# An antibody Fv against a Hymenobacter sorting-domain protein

Target sequence: METAKPSSDALKITLDTNPITKRLSVRTDSAGPTRVEINDADGRPVLTRDLITGNRAAVLDVSRLPTGQYIVQCSSGTRKGAKRLMLE

Starting Fv: VH: EVQLVESGGGVVQPGGSLRLSCVASGFTLSDSNMNWVRQAPGKGLEWVAFVSYDGKYKYYAESVRGRFTISRDDSKNTVFLQMDSLRPEDTAIYYCAKYPGEEEPGEERNVLDHWGQGTLVTVSS VL: QSALTQPASVSGSPGQSITISCTGTTSDVRYLINVSWYQQHPGKAPKAIIFDDDRRLSGISNRFSGSKFGNTASLTISGLQAEDEADYYCAAKAKLMQWLFGGGTKVTVL

Predicted complex (target, then binder):
Amino acid sequence: METAKPSSDALKITLDTNPITKRLSVRTDSAGPTRVEINDADGRPVLTRDLITGNRAAVLDVSRLPTGQYIVQCSSGTRKGAKRLMLE
Amino acid sequence: EVQLVESGGGVVQPGGSLRLSCVASGFTLSDSNMNWVRQAPGKGLEWVAFVSYDGKYKYYAESVRGRFTISRDDSKNTVFLQMDSLRPEDTAIYYCAKYPGEEEPGEERNVLDHWGQGTLVTVSS
Amino acid sequence: QSALTQPASVSGSPGQSITISCTGTTSDVRYLINVSWYQQHPGKAPKAIIFDDDRRLSGISNRFSGSKFGNTASLTISGLQAEDEADYYCAAKAKLMQWLFGGGTKVTVL
């Protein structure tokens, strides 16, 4: 089975978590409208936000999410990206 | 105090046109995404249109696509809904509603947090 | 048919608690995360009361609470009062920046 080559259209995601305030900063390389979806380990979406300008960081309150591993998925137009998130 | 005041409703024949206005005060309109939501007499709420804070992105319900145009003039603190090719099923109270946007470096909120009192559009022959 | 299903009506006596359900029926609202709730008195505009499933907006009485289990969100009104008699709508975002509303629930007190 051939592994698909990553597209140059892949959305780049930067995550930064403040462990004191329990805030997650999400930044993408899209300037357009972007949907951010945090999924738990079972793939269930547990937090969803629409960003108005993707070149600014979105600050999300993750204090209610249990400790564990999550996947942050972002989509903007046809571009998509995902990044692992560990919350402590 | 955030206030949204809609105007421009009235009675129009099928196929006619109307332009609704929503005048905003008590917040920086150029920082806010804005929506129109309608409610037919005795019925529930139906989202109609969205315009981003910068005016670059606009979305429409399928029921109005190609007939309605949302726009904004931030110098007048006003959002518009141009309604063309009106049909009897467009009869409704039309509300302007604020989506919080990027006002604070805090979290984005998934809610239409302020609504105007609405303006009535009646499409009847 | 609404993509978010609510009962048409719910009633209760003053001082009781009532619960209004909101169930997603399409893939766009299958998980019902970030549900918002709106109260509408007769002849008035809707007023937001709950966002992000269970957060109250500023100035909203703690008698209003939201919750979610599975694919169903709930609005609970405790200590029911006459002024709570109104229509209630759940809503969620479906496509990017776009909203879907439930069909509404008429709450009758008494």

## The site

The target is a secretion system C-terminal sorting domain-containing protein from Hymenobacter, possibly just one domain of it. The site takes in strand residues P33 to R35, V46 to I52 and A58 to L60, along with loop residues such as P45, T53, R56 and R64. Every structure and outcome here is a computed prediction, untested by experiment.

H: and L: mark the antibody's heavy and light chains, numbered sequentially along each chain; unprefixed residues belong to the target. Each step edits the incumbent, the best design so far, and is judged against it.

## CDR-L3 and the heavy-chain loops

Step 1 is H:P105V/L:M97H. H:P105 has no lasting contact, while L:M97 lies against D50, L51 and I52 and hydrogen-bonds to D50 through its own backbone. The pair is predicted to be harmless, and the incumbent stays. Histidine keeps those contacts and adds a hydrogen bond to the L51 backbone, so a ring seems to fit here. The valine stays clear of the target.

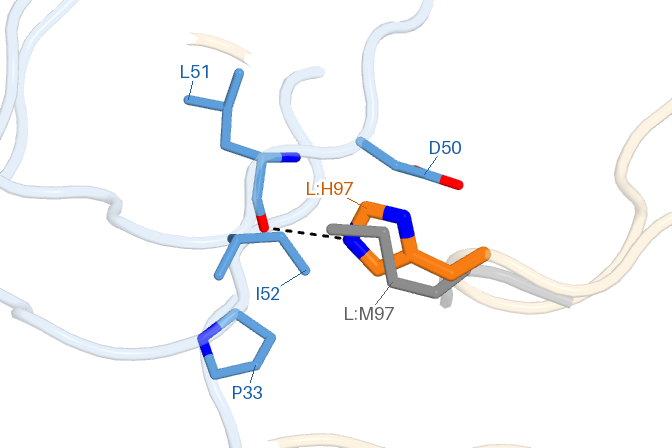
L:M97H beside D50, L51 and I52, with the old side chain gray, the new one orange and target residues blue. Here and below, any dashes link polar atoms that lie close in one sampled model; only those that persist from model to model count as bonds in the text.

Step 2, H:Y59N/L:M97Y, replaces the same methionine and a CDR-H2 tyrosine that grazes P33. This is predicted to be harmful. L:Y97 covers D50 and I52 but misses L51, and H:N59 makes no stable contact. A poorly seated hydroxyl or the missing heavy-chain ring could be responsible.

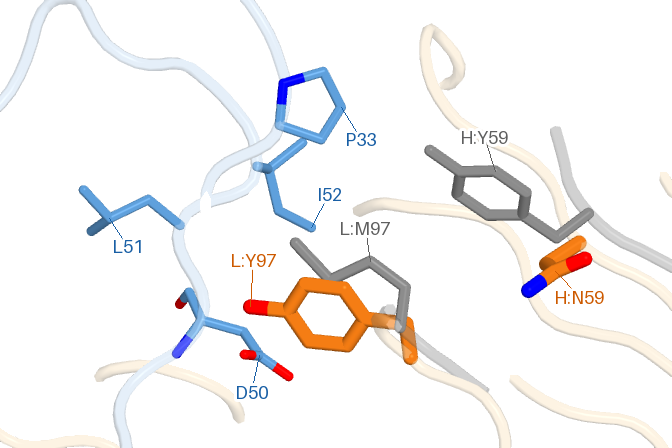
L:M97Y and H:Y59N near P33, D50, L51 and I52.

In step 3, H:N33S/L:L96I, the asparagine starts out of contact and the leucine rests on P33, R35 and D50. The edits are predicted to be tolerated, without gain. Isoleucine trades R35 for T34 and the serine stays uninvolved, suggesting that either aliphatic shape serves at L:96.

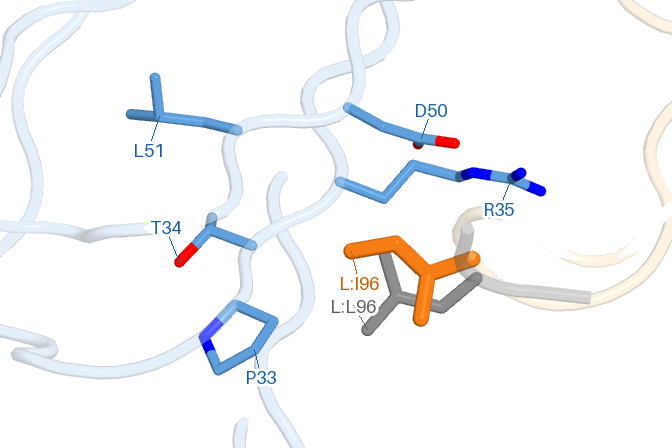
L:L96I with P33, T34, R35 and D50.

Step 4 combines H:Y57W/L:L96K, changing two residues that both lean on P33. The result is predicted to be severely damaging. The complex cannot be modelled reliably, so there are no new contacts to read. Lysine would put positive charge near R35 and tryptophan might crowd P33, but both explanations are guesses.

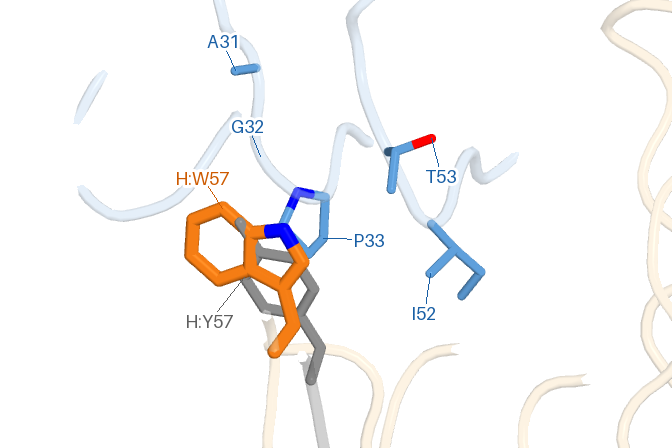
H:Y57W near G32, P33 and I52.

Step 5 tries H:E104V/L:M97F, changing a glutamate with no lasting contact and the methionine over D50, L51 and I52. The pair is predicted to be helpful and becomes the incumbent. Phenylalanine preserves the methionine's contacts, and H:Y53 gains a hydrogen bond to the I52 backbone, although H:E102 loses its salt bridge to R56. A rigid nonpolar ring plausibly suits L51 and I52, but H:V104 may contribute even without touching the target.

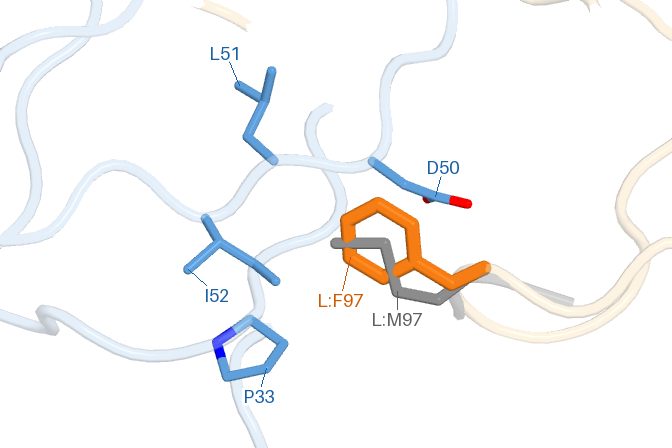
L:M97F against D50, L51 and I52.

## CDR-L2, CDR-L3 and CDR-H3

Step 6, L:D52Y/L:D54Y, replaces the CDR-L2 aspartates that form salt bridges with R49 and R64, respectively. The exchange is predicted to be damaging and is dropped. L:Y52 only brushes T48, while L:Y54 lies against R64. Neutral rings apparently cannot replace the charge pairing, even with H:E108 now bridging to R49.

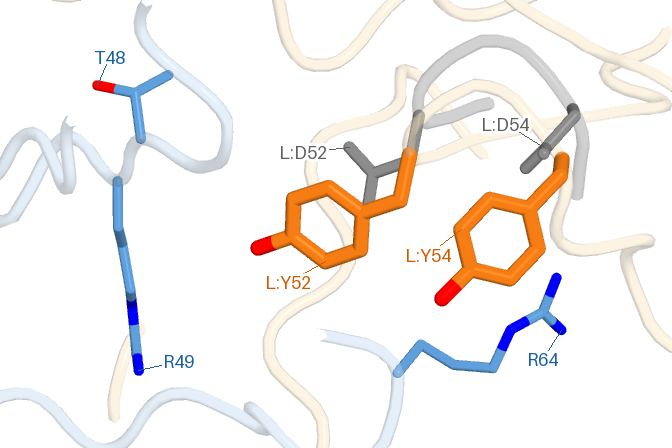
L:D52Y/L:D54Y with T48, R49 and R64.

Step 7 is H:E102M/L:F97L. The glutamate skims L51, I52 and T53, and the phenylalanine covers D50 to I52. This change is predicted to be neutral, leaving the incumbent in place. Leucine keeps the backbone bond to D50 and touches P33, D50 and I52, while methionine makes only glancing contacts. Aromaticity therefore looks optional at L:97.

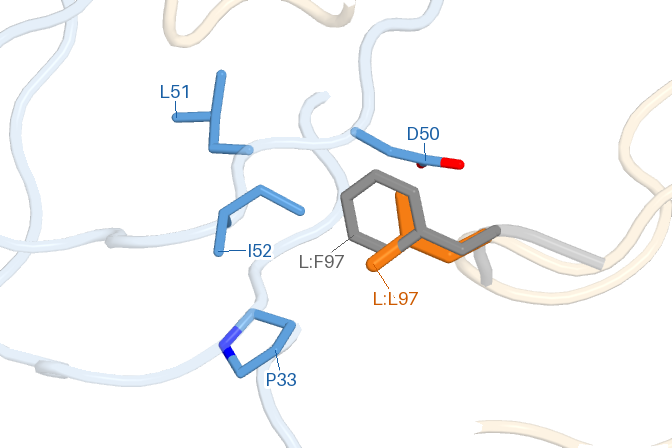
L:F97L among P33, D50, L51 and I52.

Step 8 makes H:E108T/L:A94P. H:E108 lightly touches R49 and V59, and L:A94 hydrogen-bonds to R35 through its backbone. Together they are predicted to be advantageous, and both carry forward. The threonine's backbone bonds to R49 and to the backbone of V59, while proline retains the R35 bond. Closer main-chain pairing in CDR-H3 or a stiffer CDR-L3 could explain the gain.

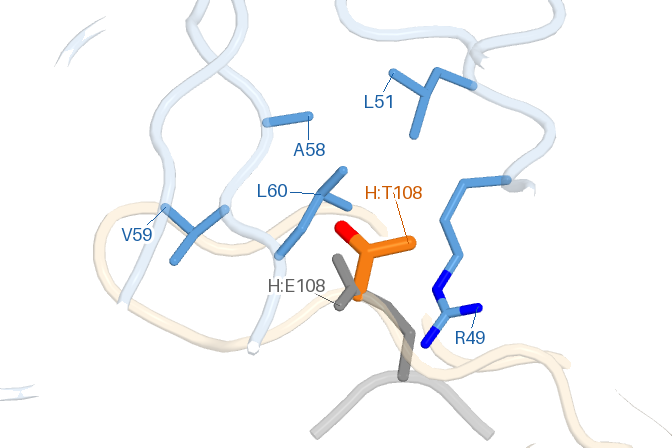
H:E108T beside R49 and V59.

In step 9, H:G106I/L:K95W, the glycine grazes V59 and the lysine's backbone bonds to R35. The substitutions are predicted to be harmless but are not kept. Isoleucine reaches T53 and R56, perhaps offsetting the loss of the H:T108 bond to V59. Tryptophan keeps the R35 bond, which needs no particular side chain.

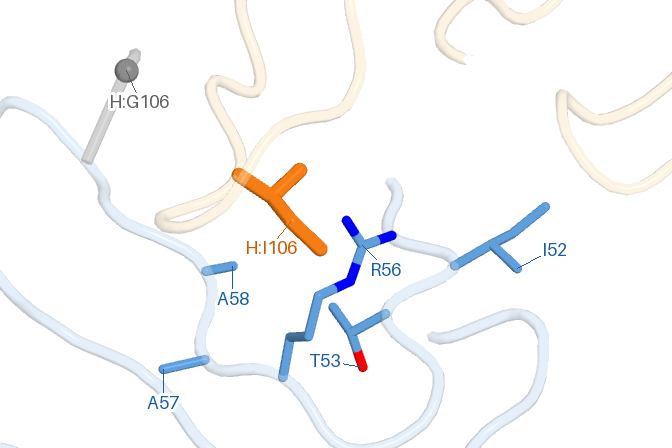
H:G106I near T53 and R56, with the old binder superimposed on the new pose.

## CDR-L1, CDR-L3 and CDR-H3

Step 10 is L:N34L/L:F97N. In the incumbent, L:N34 touches L47 and hydrogen-bonds to T48, including its backbone; L:F97 contacts P33, D50, L51 and I52. The combination is predicted to be very harmful. Leucine rests on T48 but has no side-chain group for hydrogen bonding, and L:N97 makes only faint contacts. Each new residue seems to offer the wrong chemistry for its neighbors, though their shares of the loss are unknown.

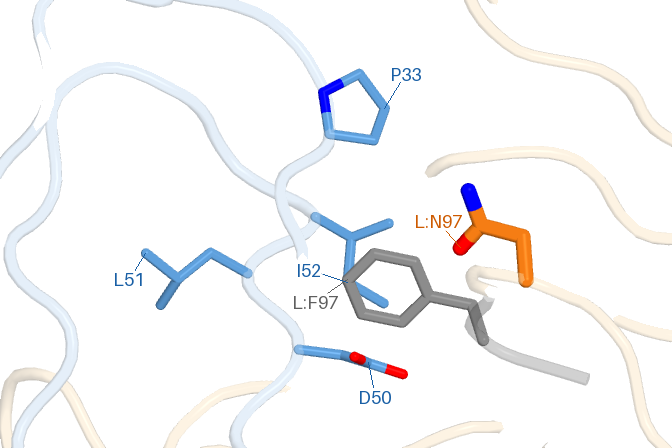
L:F97N with P33, D50, L51 and I52.

Step 11, H:G106F/L:I33A, alters the glycine near V59 and an isoleucine spanning P45 through T48. Both together are predicted to be tolerated, and the incumbent stands. Phenylalanine meets T53, while alanine just brushes P45 and T48. Either the isoleucine's broad contact matters little or the new ring compensates.

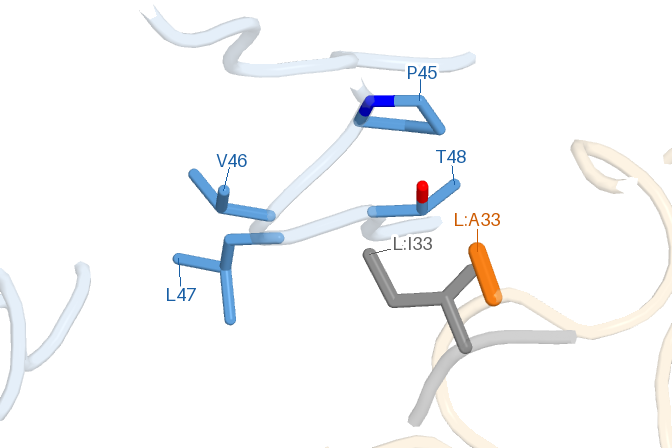
L:I33A alongside P45, V46, L47 and T48.

Step 12 changes that isoleucine and the aspartate paired with R49, through L:I33V/L:D52T. This one is predicted to be harmful. Valine still reaches P45, V46 and T48, but threonine loses touch with the target, and H:T108 gives up its backbone bonds. Since even alanine was accepted at L:33, the missing salt bridge is the likelier cause, consistent with step 6.

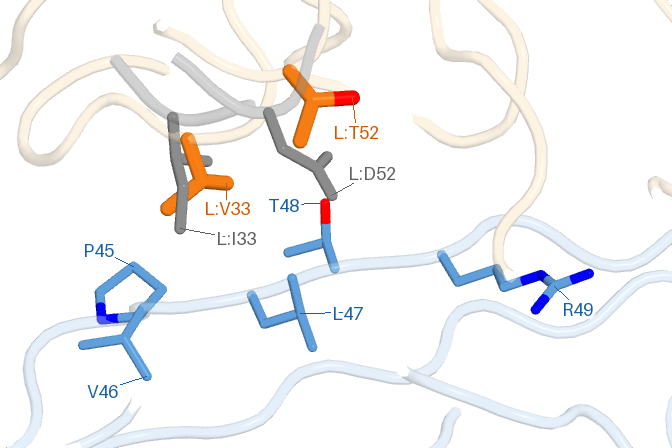
L:I33V/L:D52T along P45 to R49.

Step 13 introduces H:R109G/L:F97R, replacing an arginine that skims R49 and the ring between P33 and I52. The pair is predicted to be strongly damaging. Neither new residue holds a contact, and the regained salt bridge from H:E102 to R56 does not rescue the design. A charged side chain probably suits this largely nonpolar patch poorly, despite nearby D50; glycine may also loosen CDR-H3.

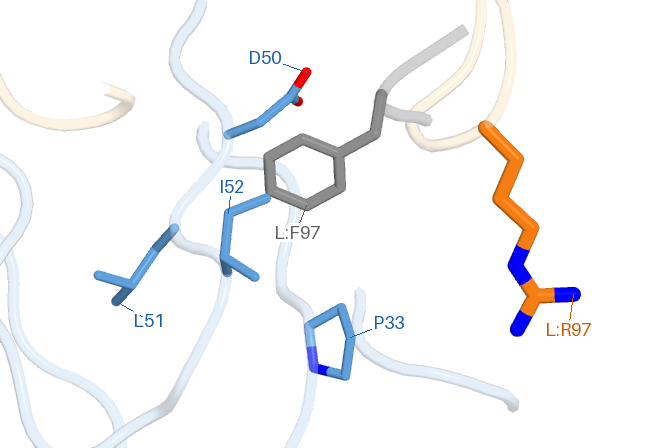
L:F97R with P33, D50, L51 and I52.

Step 14 is L:I33L/L:L96W, at the isoleucine along P45 to T48 and the leucine against P33, R35 and D50. The edits are predicted to be harmful. L:L33 retains only P45 and V46. Tryptophan leaves D50 and extends to S75 and S76, while L:K95 loses its backbone bond to R35. The large ring may be displacing CDR-L3.

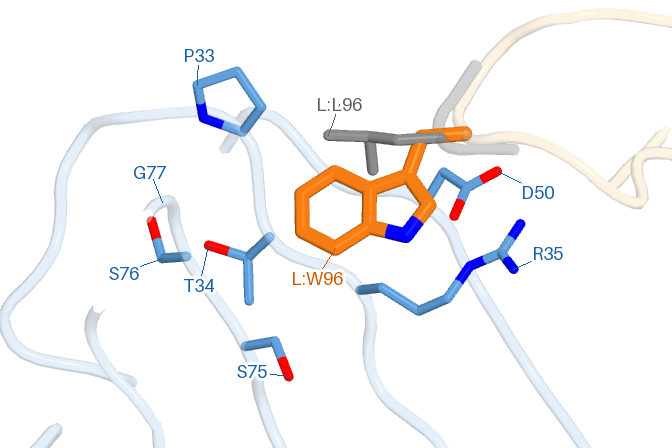
L:L96W near P33, R35, D50, S75 and S76.

## CDR-H2 and the neighboring loops

In step 15, H:Y53D/L:Y31R, the heavy-chain tyrosine lies against I52 and hydrogen-bonds to its backbone, while the light-chain tyrosine grazes P45. Replacing them is predicted to be damaging. Arginine forms a salt bridge with E37 and rests on P45, but aspartate drops out of contact. The new charge pair apparently does not repay the lost grip on I52.

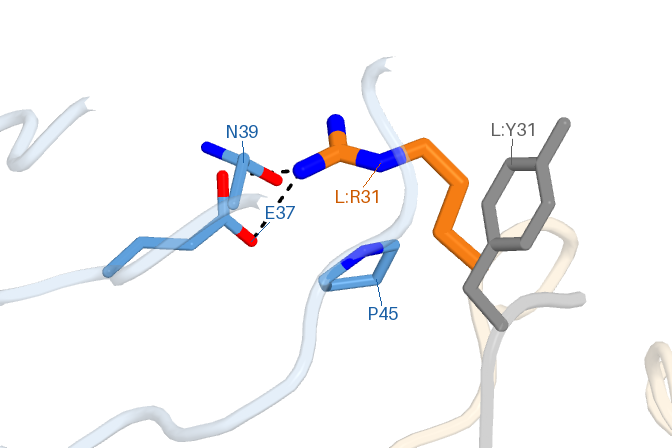
L:Y31R with E37 and P45.

Step 16, H:G106W/L:F97I, returns to the glycine by V59 and the phenylalanine over P33 and D50 to I52. The pair is predicted to be harmless, with no advance on the incumbent. Tryptophan only skims R23 and V59. Isoleucine holds P33, I52 and the backbone bond to D50, again suggesting that a sizeable nonpolar side chain is enough.

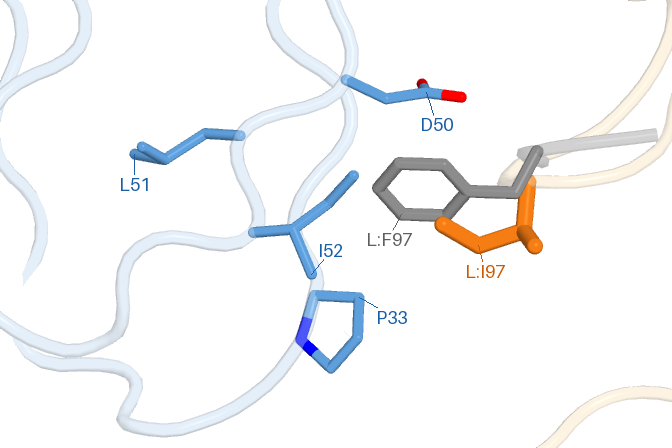
L:F97I among P33, D50, L51 and I52.

Step 17 makes H:F50Y/H:Y59W, where the phenylalanine contacts I52 and the tyrosine lightly touches P33. The prediction is that this is harmful. Tryptophan now covers both P33 and I52, but H:Y50 retains only slight contact with I52 and L:F97 loses P33. The larger rings may compete with existing contacts for the same small surface.

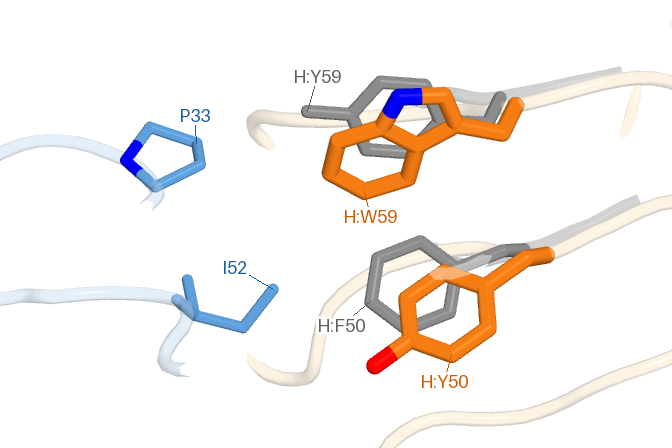
H:F50Y/H:Y59W around P33 and I52.

Step 18 is H:R109P/L:K93L. The arginine brushes R49; the lysine forms a salt bridge with D50 and a backbone bond to R35. The pair is predicted to be advantageous and becomes the incumbent. Leucine keeps the R35 bond without the salt bridge, and proline still only brushes R49. CDR-H3 rearranges: H:T108 loses its backbone bonds, but H:E103 bonds to R56, H:V104 meets V59 and H:P105 meets I52. Proline may favor this loop shape, and shedding two positive charges near target arginines may also help. Neither edit is tested alone.

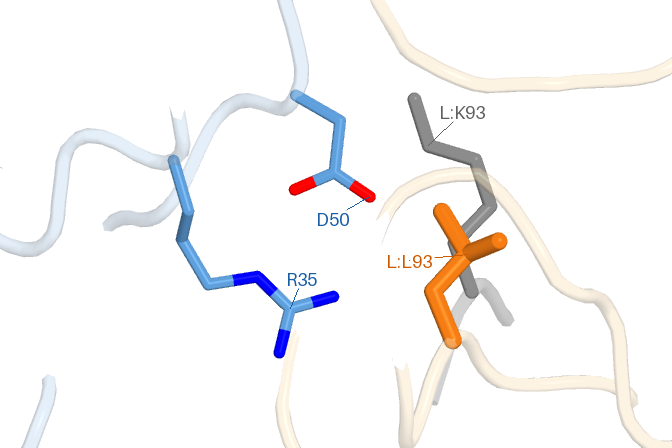
L:K93L beside R35 and D50.

## The complex as a whole

The best design carries H:E104V/H:E108T/H:R109P and L:K93L/L:A94P/L:M97F. It is predicted to bind far better than the starting Fv, and its interface is modelled with confidence.

Its sequences are: VH: EVQLVESGGGVVQPGGSLRLSCVASGFTLSDSNMNWVRQAPGKGLEWVAFVSYDGKYKYYAESVRGRFTISRDDSKNTVFLQMDSLRPEDTAIYYCAKYPGEEVPGETPNVLDHWGQGTLVTVSS VL: QSALTQPASVSGSPGQSITISCTGTTSDVRYLINVSWYQQHPGKAPKAIIFDDDRRLSGISNRFSGSKFGNTASLTISGLQAEDEADYYCAALPKLFQWLFGGGTKVTVL

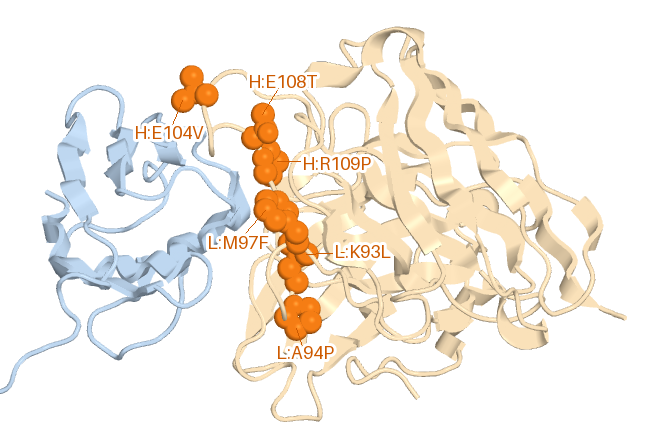
The whole final complex, with the target pale blue, the binder pale orange and side chains that differ from the start as orange spheres.

## What the target wants from a binder

The predictions favor nonpolar cover for P33, L51 and I52, with the caveat that every edit was tested in a pair. L:97 is central: phenylalanine is in the best design, leucine, isoleucine, methionine and histidine look workable, and designs with tyrosine or especially asparagine or arginine fare worse. L:96 suits leucine or isoleucine rather than lysine or tryptophan. The CDR-H2 aromatics H:F50, H:Y53, H:Y57 and H:Y59 are best left as they are.

Around that patch, the predictions favor aspartates facing R49 and R64, with the clearer evidence for L:D52, and keeping asparagine at L:34. The backbones of L:93 to L:95 bond to R35 with varied side chains, and the L:K93 salt bridge appears dispensable. CDR-H3 does best with uncharged H:V104, H:T108 and H:P109, in a shape that pairs the backbones of H:P105 and H:E107 with V59. Extra bulk at H:106 brings no evident gain, and a new contact at the rim is not worth giving up the hold on I52.